The target is a protein from Photorhabdus luminescens subsp. laumondii TTO1, encoded in genome segment 8/17.

Target sequence: MPTQSDIFTAIKNRILMMKDIEEEEITPESYFISLKFDSLDYVEIQVFVLETYGIMLKAELFSDHSISTLDELTNYVKSKL

Starting nanobody sequence, numbered sequentially along the chain: QVQLVESGGGLVQAGGSLRLSCAASGFTFSDALMAWFRRAPGKEREFVAAIEVSDGTTYYADSVKGRFTISRDHAKNTVSLQMNSLRPEDTAVYYCAAIVEDPDDPSYVYGYLYWGQGTRVTVSA

Co-folded model of the target and the binder:
């Protein structure tokens, strides 16, 4: 069973592969909007989480602001495992 | 057993067109989100386009918007990608993917991701 720290680290590493940003710019409190996520970035994260954990990140979670930060995403993923 | 079989790849000159097809079986096609991804040599996999089979809602990466069109055919359980105005940077192996909700999960939280084997597209200058 992955820990919240394991999940956060996996998501962070994926974002570092997707975006030209420094590791120091990514914290649990980082907003996806502040990291300049576009529709492609959200699809890439959706695919990564589904592939890694079997969890579907429906687009509504992001558009209705249920998930706006990395720690909210991490907590959501952990809560569904 | 889920199968996704891509076809339609090949060599084409810049400015040309290709149509990719993906034949799907082994899951409820009407419930799926069907997608195309691509991987260029030495690069990470990137999203190209997707379609919700149930209602036809489409999604496109900005790099292909206006040039590529995704469509589905319920009768043949296929999804197609019409690629127009091709450029050398579109050169990649194109993969069909199926994103399918777990049919035994009434909460719609869990699902599966299936991949095809890929079809190669080469766009020459």
């Amino acid at each position: 069973m992955p820990t919240q720290s394991d999940i956060f680290t996996a998501i962070k590493n994926r974002i570092l592969m997707m975006k030209d940003i420094e590791e120091e710019e990514i914290t649990p409190e980082s907003y996806f909007i502040s990291l300049k996520f576009d529709s492609l970035d959200y699809v890439e994260i959706q695919v990564f989480v589904l592939e890694t954990y079997g969890i579907m990140l429906k687009a509504e979670l992001f558009s209705d602001h249920s998930i706006s930060t990395l720690d909210e995403l991490t907590n959501y993923v952990k809560s569904k495992l | 057993q889920v199968q996704l079989v891509e076809s339609g790849g090949g060599l084409v000159q810049a400015g040309g067109s290709l149509r990719l097809s993906c034949a799907a079986s082994g899951f409820t096609f009407s419930d799926a989100l069907m997608a195309w991804f691509r991987r260029a040599p030495g690069k990470e996999r990137e999203f190209v386009a997707a379609i919700e089979v149930s209602d036809g809602t489409t999604y496109y990466a900005d790099s292909v918007k206006g040039r590529f069109t995704i469509s589905r055919d319920h009768a043949k359980n296929t999804v197609s990608l019409q690629m127009n105005s091709l450029r050398p940077e579109d050169t990649a192996v194109y993969y069909c993917a199926a994103i399918v909700e777990d049919p035994d999960d009434p909460s719609y939280v869990y699902g599966y991701l299936y991949w095809g084997q890929g079809t190669r597209v080469t766009v020459s200058a």

All structures described here, and all gains, losses and neutral effects, are computational estimates rather than measurements.

Model output for L113H: impaired binding to the target. In the starting design, which is the first parent sequence, CDR3 residue L113 rests against target L50 and E51. The histidine variant cannot be placed reliably, suggesting that a polar ring is a poor substitute for leucine against this helix.

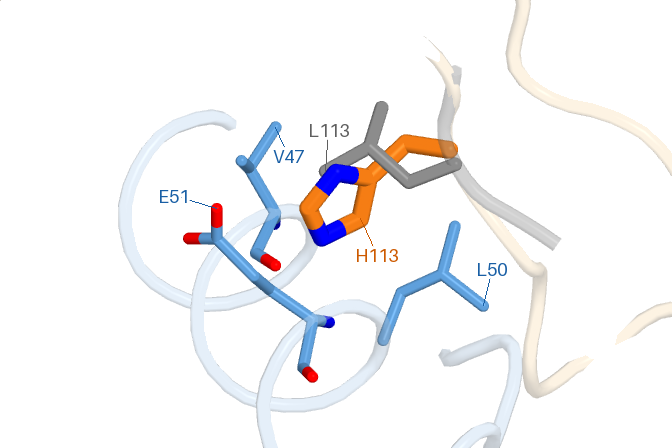
L113H overlaid on the parent pose near target V47, L50 and E51, with the old side chain gray, the new one orange and target residues blue. Each close-up shows one of several predicted models, with close polar atoms joined by dashes; the text goes by what most predictions agree on, which may be fewer bonds.

The E101L mutation is predicted to compromise affinity for the target. E101 in CDR3 forms a salt bridge with target K58. Leucine has no charge to offer that lysine, and the variant has no dependable binding geometry.

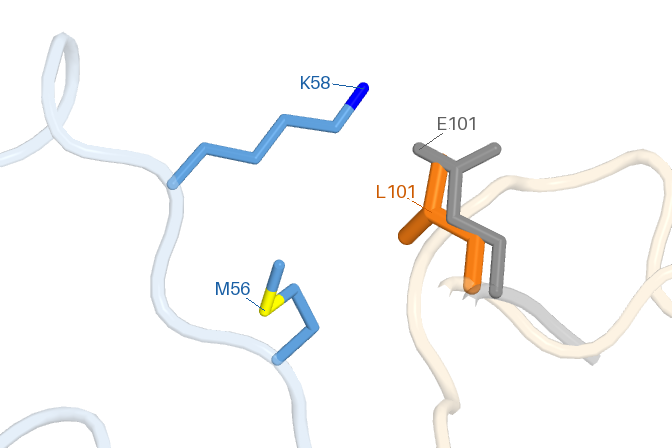
E101L beside target M56 and K58.

Y59V: a better binder, by prediction. Y59 in CDR2 makes no consistent contact with the target, whereas valine sits against the helical target residues S39 and V43. A compact side chain may fit here more easily than a large aromatic ring. Y59V joins the parent sequence.

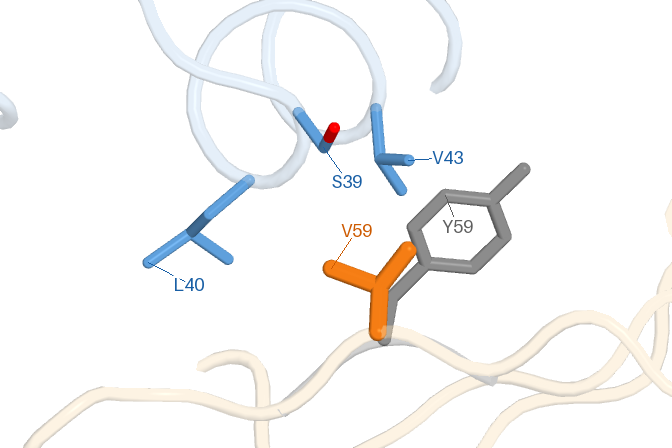
Y59V with target S39, L40 and V43, the old binder overlaid on the new pose.

With Y112K, predicted affinity for the target decreases sharply. CDR3 residue Y112 only grazes target L50, yet the lysine variant cannot be positioned with confidence. So slight a contact does not explain the loss, although the tyrosine might support the loop's shape.

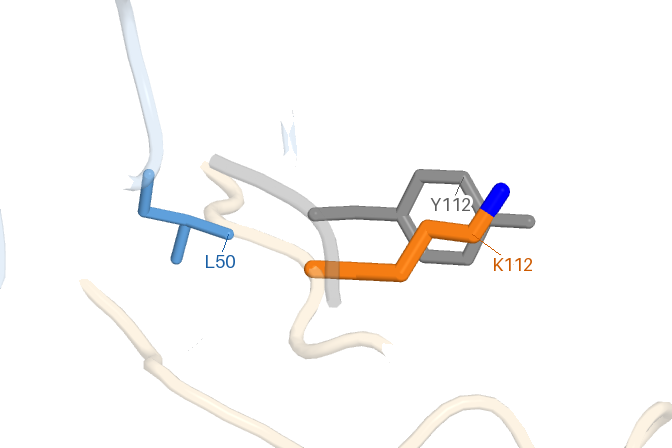
Y112K beside target L50.

V59T, applied to this binder, yields predicted binding about equal to that of the parent sequence. Threonine does not maintain valine's contacts with target S39 and V43, but hydrogen bonds appear from the binder's F47 backbone to target E44 and from binder W115 to target E51. These may compensate, or replacing tyrosine with something small may matter more than the packing itself. The parent sequence keeps V59.

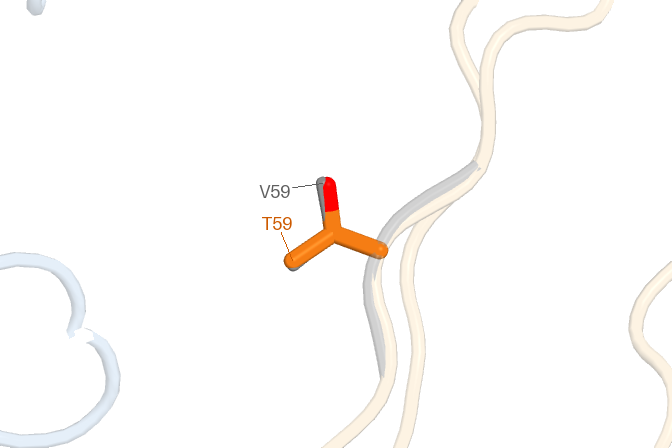
V59T, the old binder overlaid on the new pose, with no target residue near enough to draw.

Under Y110V, computed affinity for the target goes down steeply. Y110 in CDR3 lies against target I55 and K80 and donates a hydrogen bond to the K80 backbone. Valine has neither the ring's reach nor its hydroxyl, which may be why no credible complex emerges.

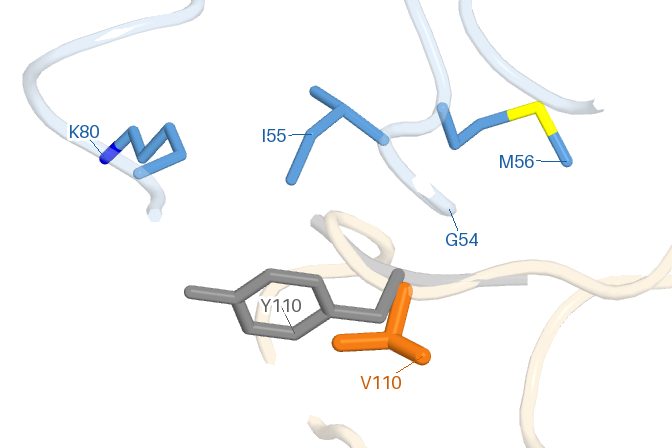
Y110V among target G54, I55, M56 and K80.

Model output for L113H, now alongside V59: severely impaired binding. Leucine's packing against target L50 and E51 again gives way to an uncertain pose. The improvement in CDR2 apparently cannot make up for this CDR3 contact.

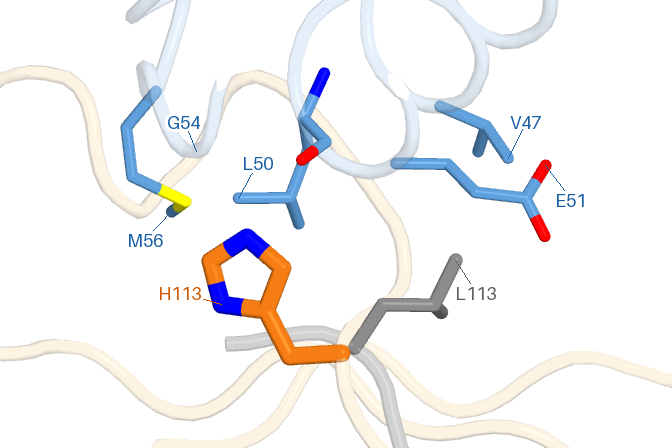
L113H overlaid on the parent pose, with target V47, L50, E51, G54 and M56.

The Y108N mutation is expected to leave affinity roughly unchanged. Y108 in CDR3 just brushes target M56 and K58, and asparagine keeps only a faint contact with K58. The ring seems to contribute little to the interface. The mutation is not carried forward.

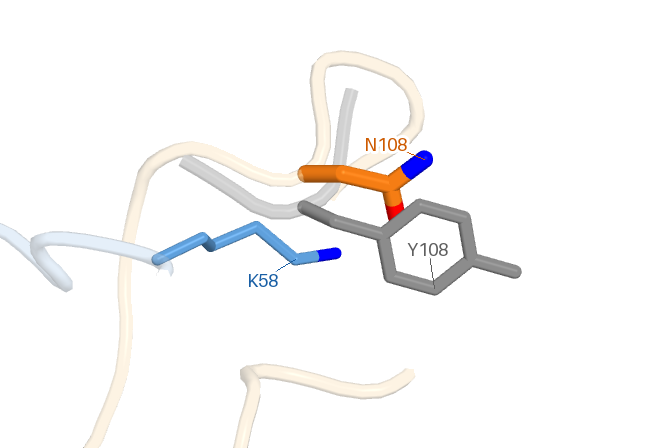
Y108N beside target K58.

V109Q: a worse binder in the model. V109 in CDR3 makes a main-chain hydrogen bond with the backbone of target M56 and leans on target K80. Glutamine keeps both and adds a hydrogen bond to K80, while binder I99 and E101 gain packing against target V47 and M56, respectively. The contacts do not explain the decline, a reminder that added interactions need not improve a design.

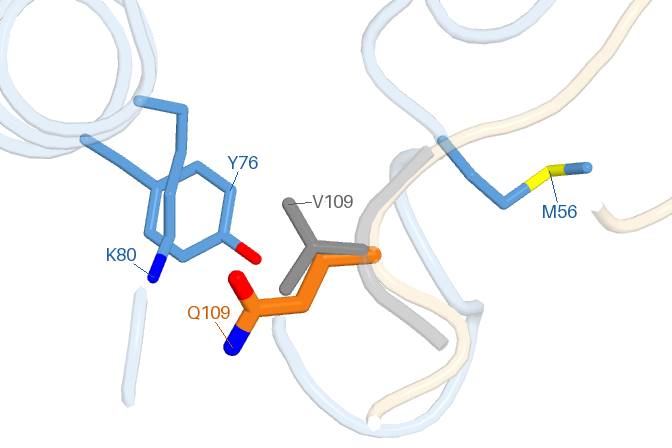
V109Q with target M56, Y76 and K80.

In the event of V109R, affinity for the target is expected to decrease. Where valine engages target M56 and K80, the arginine variant finds no reliable placement. A positive charge beside K80 may be unfavorable, but neutral glutamine also loses ground, so extra length is a plausible shared cause.

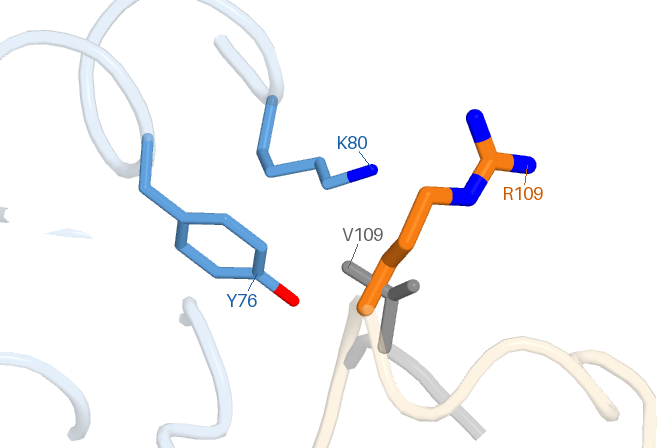
V109R beside target Y76 and K80.

Y108G, applied to this binder, yields a tighter predicted binder of the target. Glycine, like tyrosine, only skims target M56 and K58. Elsewhere, the binder's F47 backbone gains a hydrogen bond to target E44 and its W115 gains one to target E51, while its V59 loses contact with target S39 and V43. A similar exchange accompanies the neutral V59T, so it is unlikely to be the whole explanation. Glycine's backbone freedom may let CDR3 settle more comfortably. Y108G joins Y59V in the parent sequence.

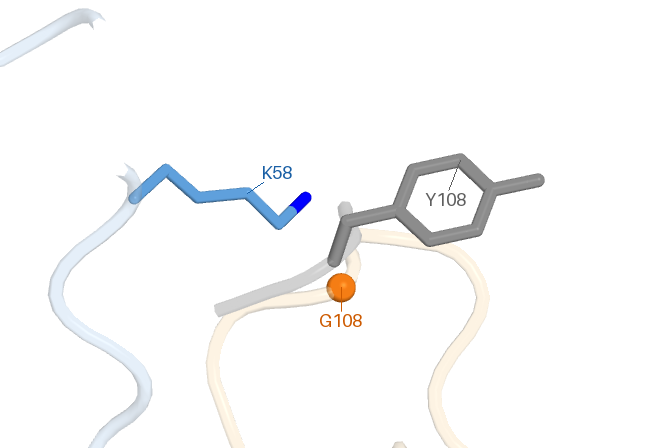
Y108G beside target K58.

Under L113N, modelled affinity for the target drops a long way. Leucine covers target L50 and E51, whereas the short, polar asparagine leaves the binding mode unresolved. Together with the histidine results, this points to a need for nonpolar surface at binder position 113.

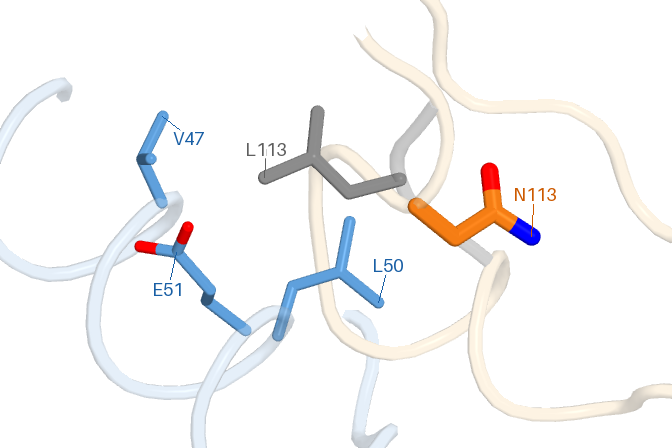
L113N overlaid on the parent pose, with target V47, L50 and E51.

Model output for G111A: greatly impaired binding to the target. The backbone of CDR3 residue G111 hydrogen-bonds to that of target G54, and with alanine there is no trustworthy pose. The chains may approach too closely to admit a methyl group, or the loop may need backbone angles that favor glycine.

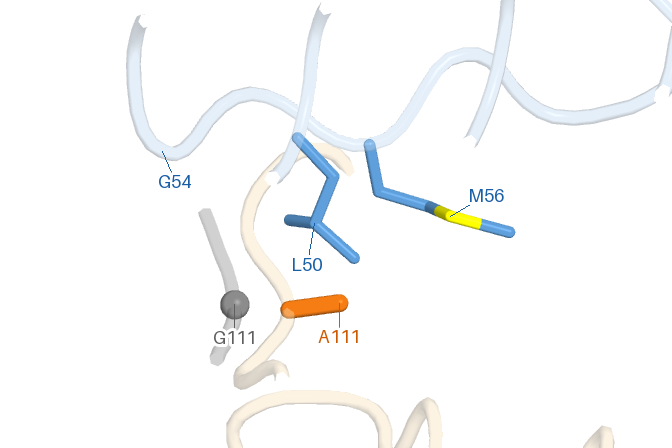
G111A among target L50, G54 and M56.

The V109L mutation heavily compromises predicted affinity. Leucine retains both the backbone hydrogen bond to target M56 and the packing against target K80, so the contacts offer no explanation. Glutamine, arginine and leucine are all longer than valine and lack its beta branch, which suggests that shape matters here and hydrophobicity alone is insufficient.

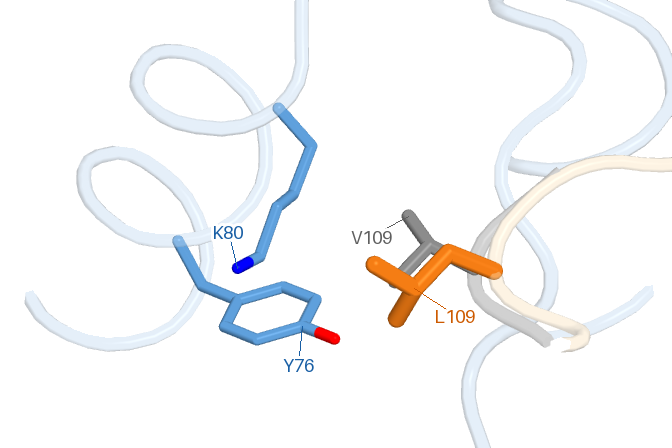
V109L beside target Y76 and K80.

E101L, now alongside V59 and G108: a far worse binder, by prediction. This time leucine is placed against target M56, but the glutamate's salt bridge to target K58 is gone. The nonpolar contact appears to be a poor trade for the charge pair.

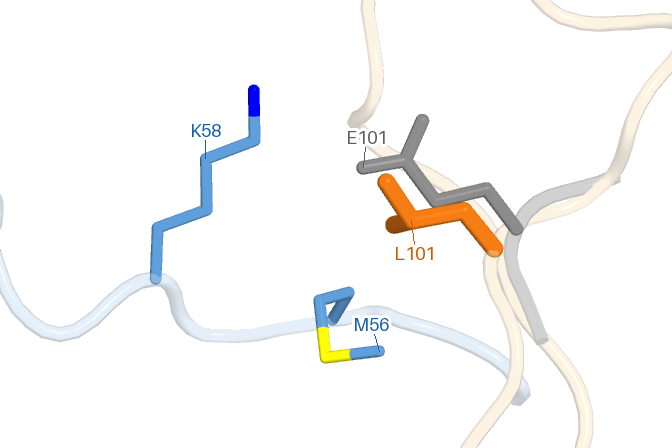
E101L with target M56 and K58.

With I99L, affinity for the target is expected to increase. Isoleucine at this CDR3 position touches target L50 and M56, while leucine touches V47 and L50. Binder V59 now meets target S39 and L40, binder F47 packs against target E44 in place of its backbone hydrogen bond, and the bond from binder W115 to target E51 disappears. Moving the side chain's branch outward may suit the target helix better, though the wider rearrangement could also contribute. I99L enters the parent sequence.

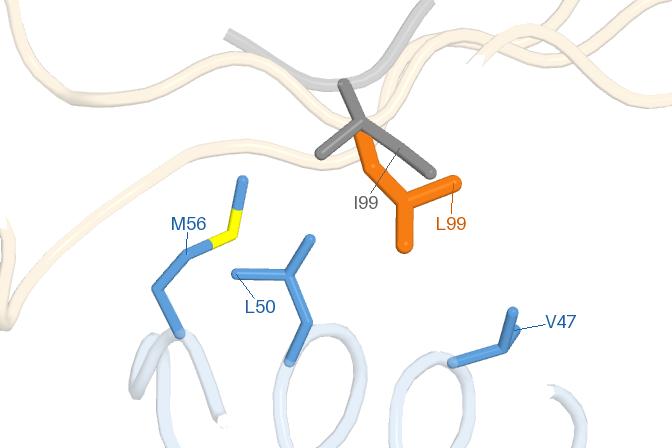
I99L among target V47, L50 and M56.

L113H, applied to the binder carrying L99, yields a much looser binder in the model. With L113 no longer against target L50 and E51, the complex is again poorly defined. Binder L99 also touches L50, but it does not seem to make L113 dispensable.

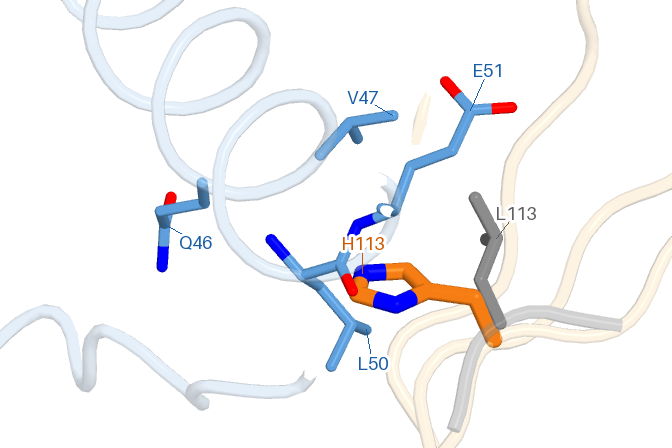
L113H overlaid on the parent pose, with target Q46, V47, L50 and E51.

Under Y110E, computed affinity for the target falls sharply. Tyrosine's packing against target I55 and K80 and its hydrogen bond to the K80 backbone are replaced by glancing contacts with target G54 and M56. Binder V109 picks up target I55, and binder F47 loses target E44. Glutamate forms no salt bridge with K80, and as with valine, the missing ring and hydroxyl are the likely cost.

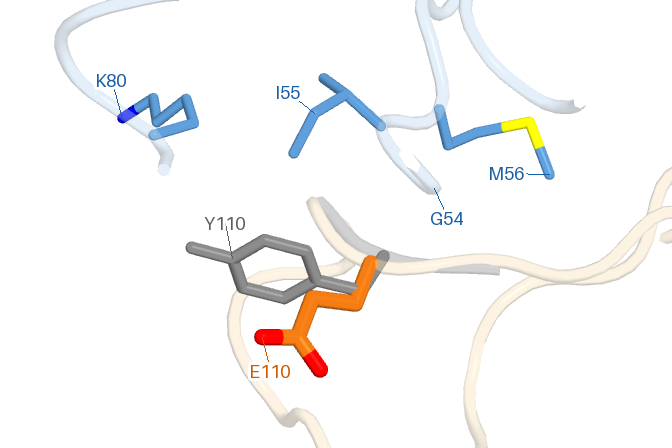
Y110E among target G54, I55, M56 and K80.

Model output for L99Q: strongly impaired binding to the target. Leucine lies against target V47 and L50, whereas the glutamine variant has no convincing placement. Since isoleucine and leucine both pack here, a polar amide probably suits this hydrophobic patch poorly.

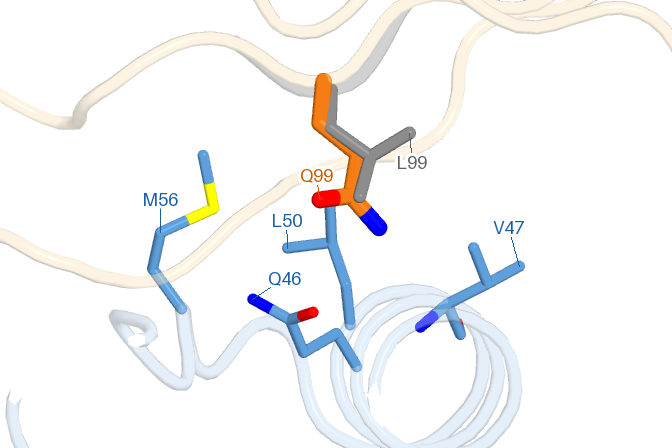
L99Q overlaid on the parent pose, with target Q46, V47, L50 and M56.

The best variant of the series is Y59V+I99L+Y108G. It is predicted to bind far better than the starting design, with moderate confidence in the modelled interface.

Final sequence: QVQLVESGGGLVQAGGSLRLSCAASGFTFSDALMAWFRRAPGKEREFVAAIEVSDGTTVYADSVKGRFTISRDHAKNTVSLQMNSLRPEDTAVYYCAALVEDPDDPSGVYGYLYWGQGTRVTVSA

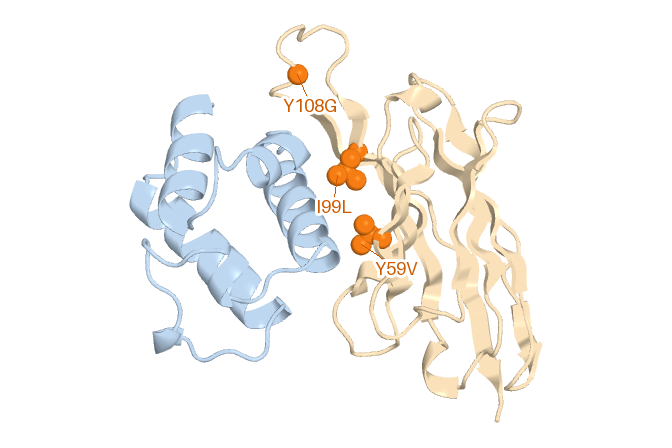
The whole final complex, with the target pale blue, the binder pale orange and the Y59V+I99L+Y108G positions marked by orange spheres.

The predictions favor a binder that covers the target's helical surface with nonpolar side chains. In CDR3, L99 meets target V47 and L50, and L113 meets target L50 and E51. Leucine is the best residue tried at both. A compact residue at CDR2 position 59 suits the area around target S39, L40 and V43, with valine and threonine about equal. The framework also contributes, though these positions are untested: binder F37 lies against target V47, binder F47 against target L40, V43 and E44, and binder R45 pairs with target E51.

Along the target's G54 to K58 loop and at its K80, the predictions favor a precise CDR3 fit. Binder E101 supplies the negative charge for target K58, V109 and G111 pair backbones with target M56 and G54, and Y110 brings a ring and a hydroxyl to target I55 and K80. Glycine is preferred at binder position 108, although it hardly contacts the target. The changes they disfavor in the binder are polar residues at 99 or 113, loss of the acid at 101, longer side chains at 109, loss of the tyrosine at 110, even a methyl group at 111, and lysine in place of Y112.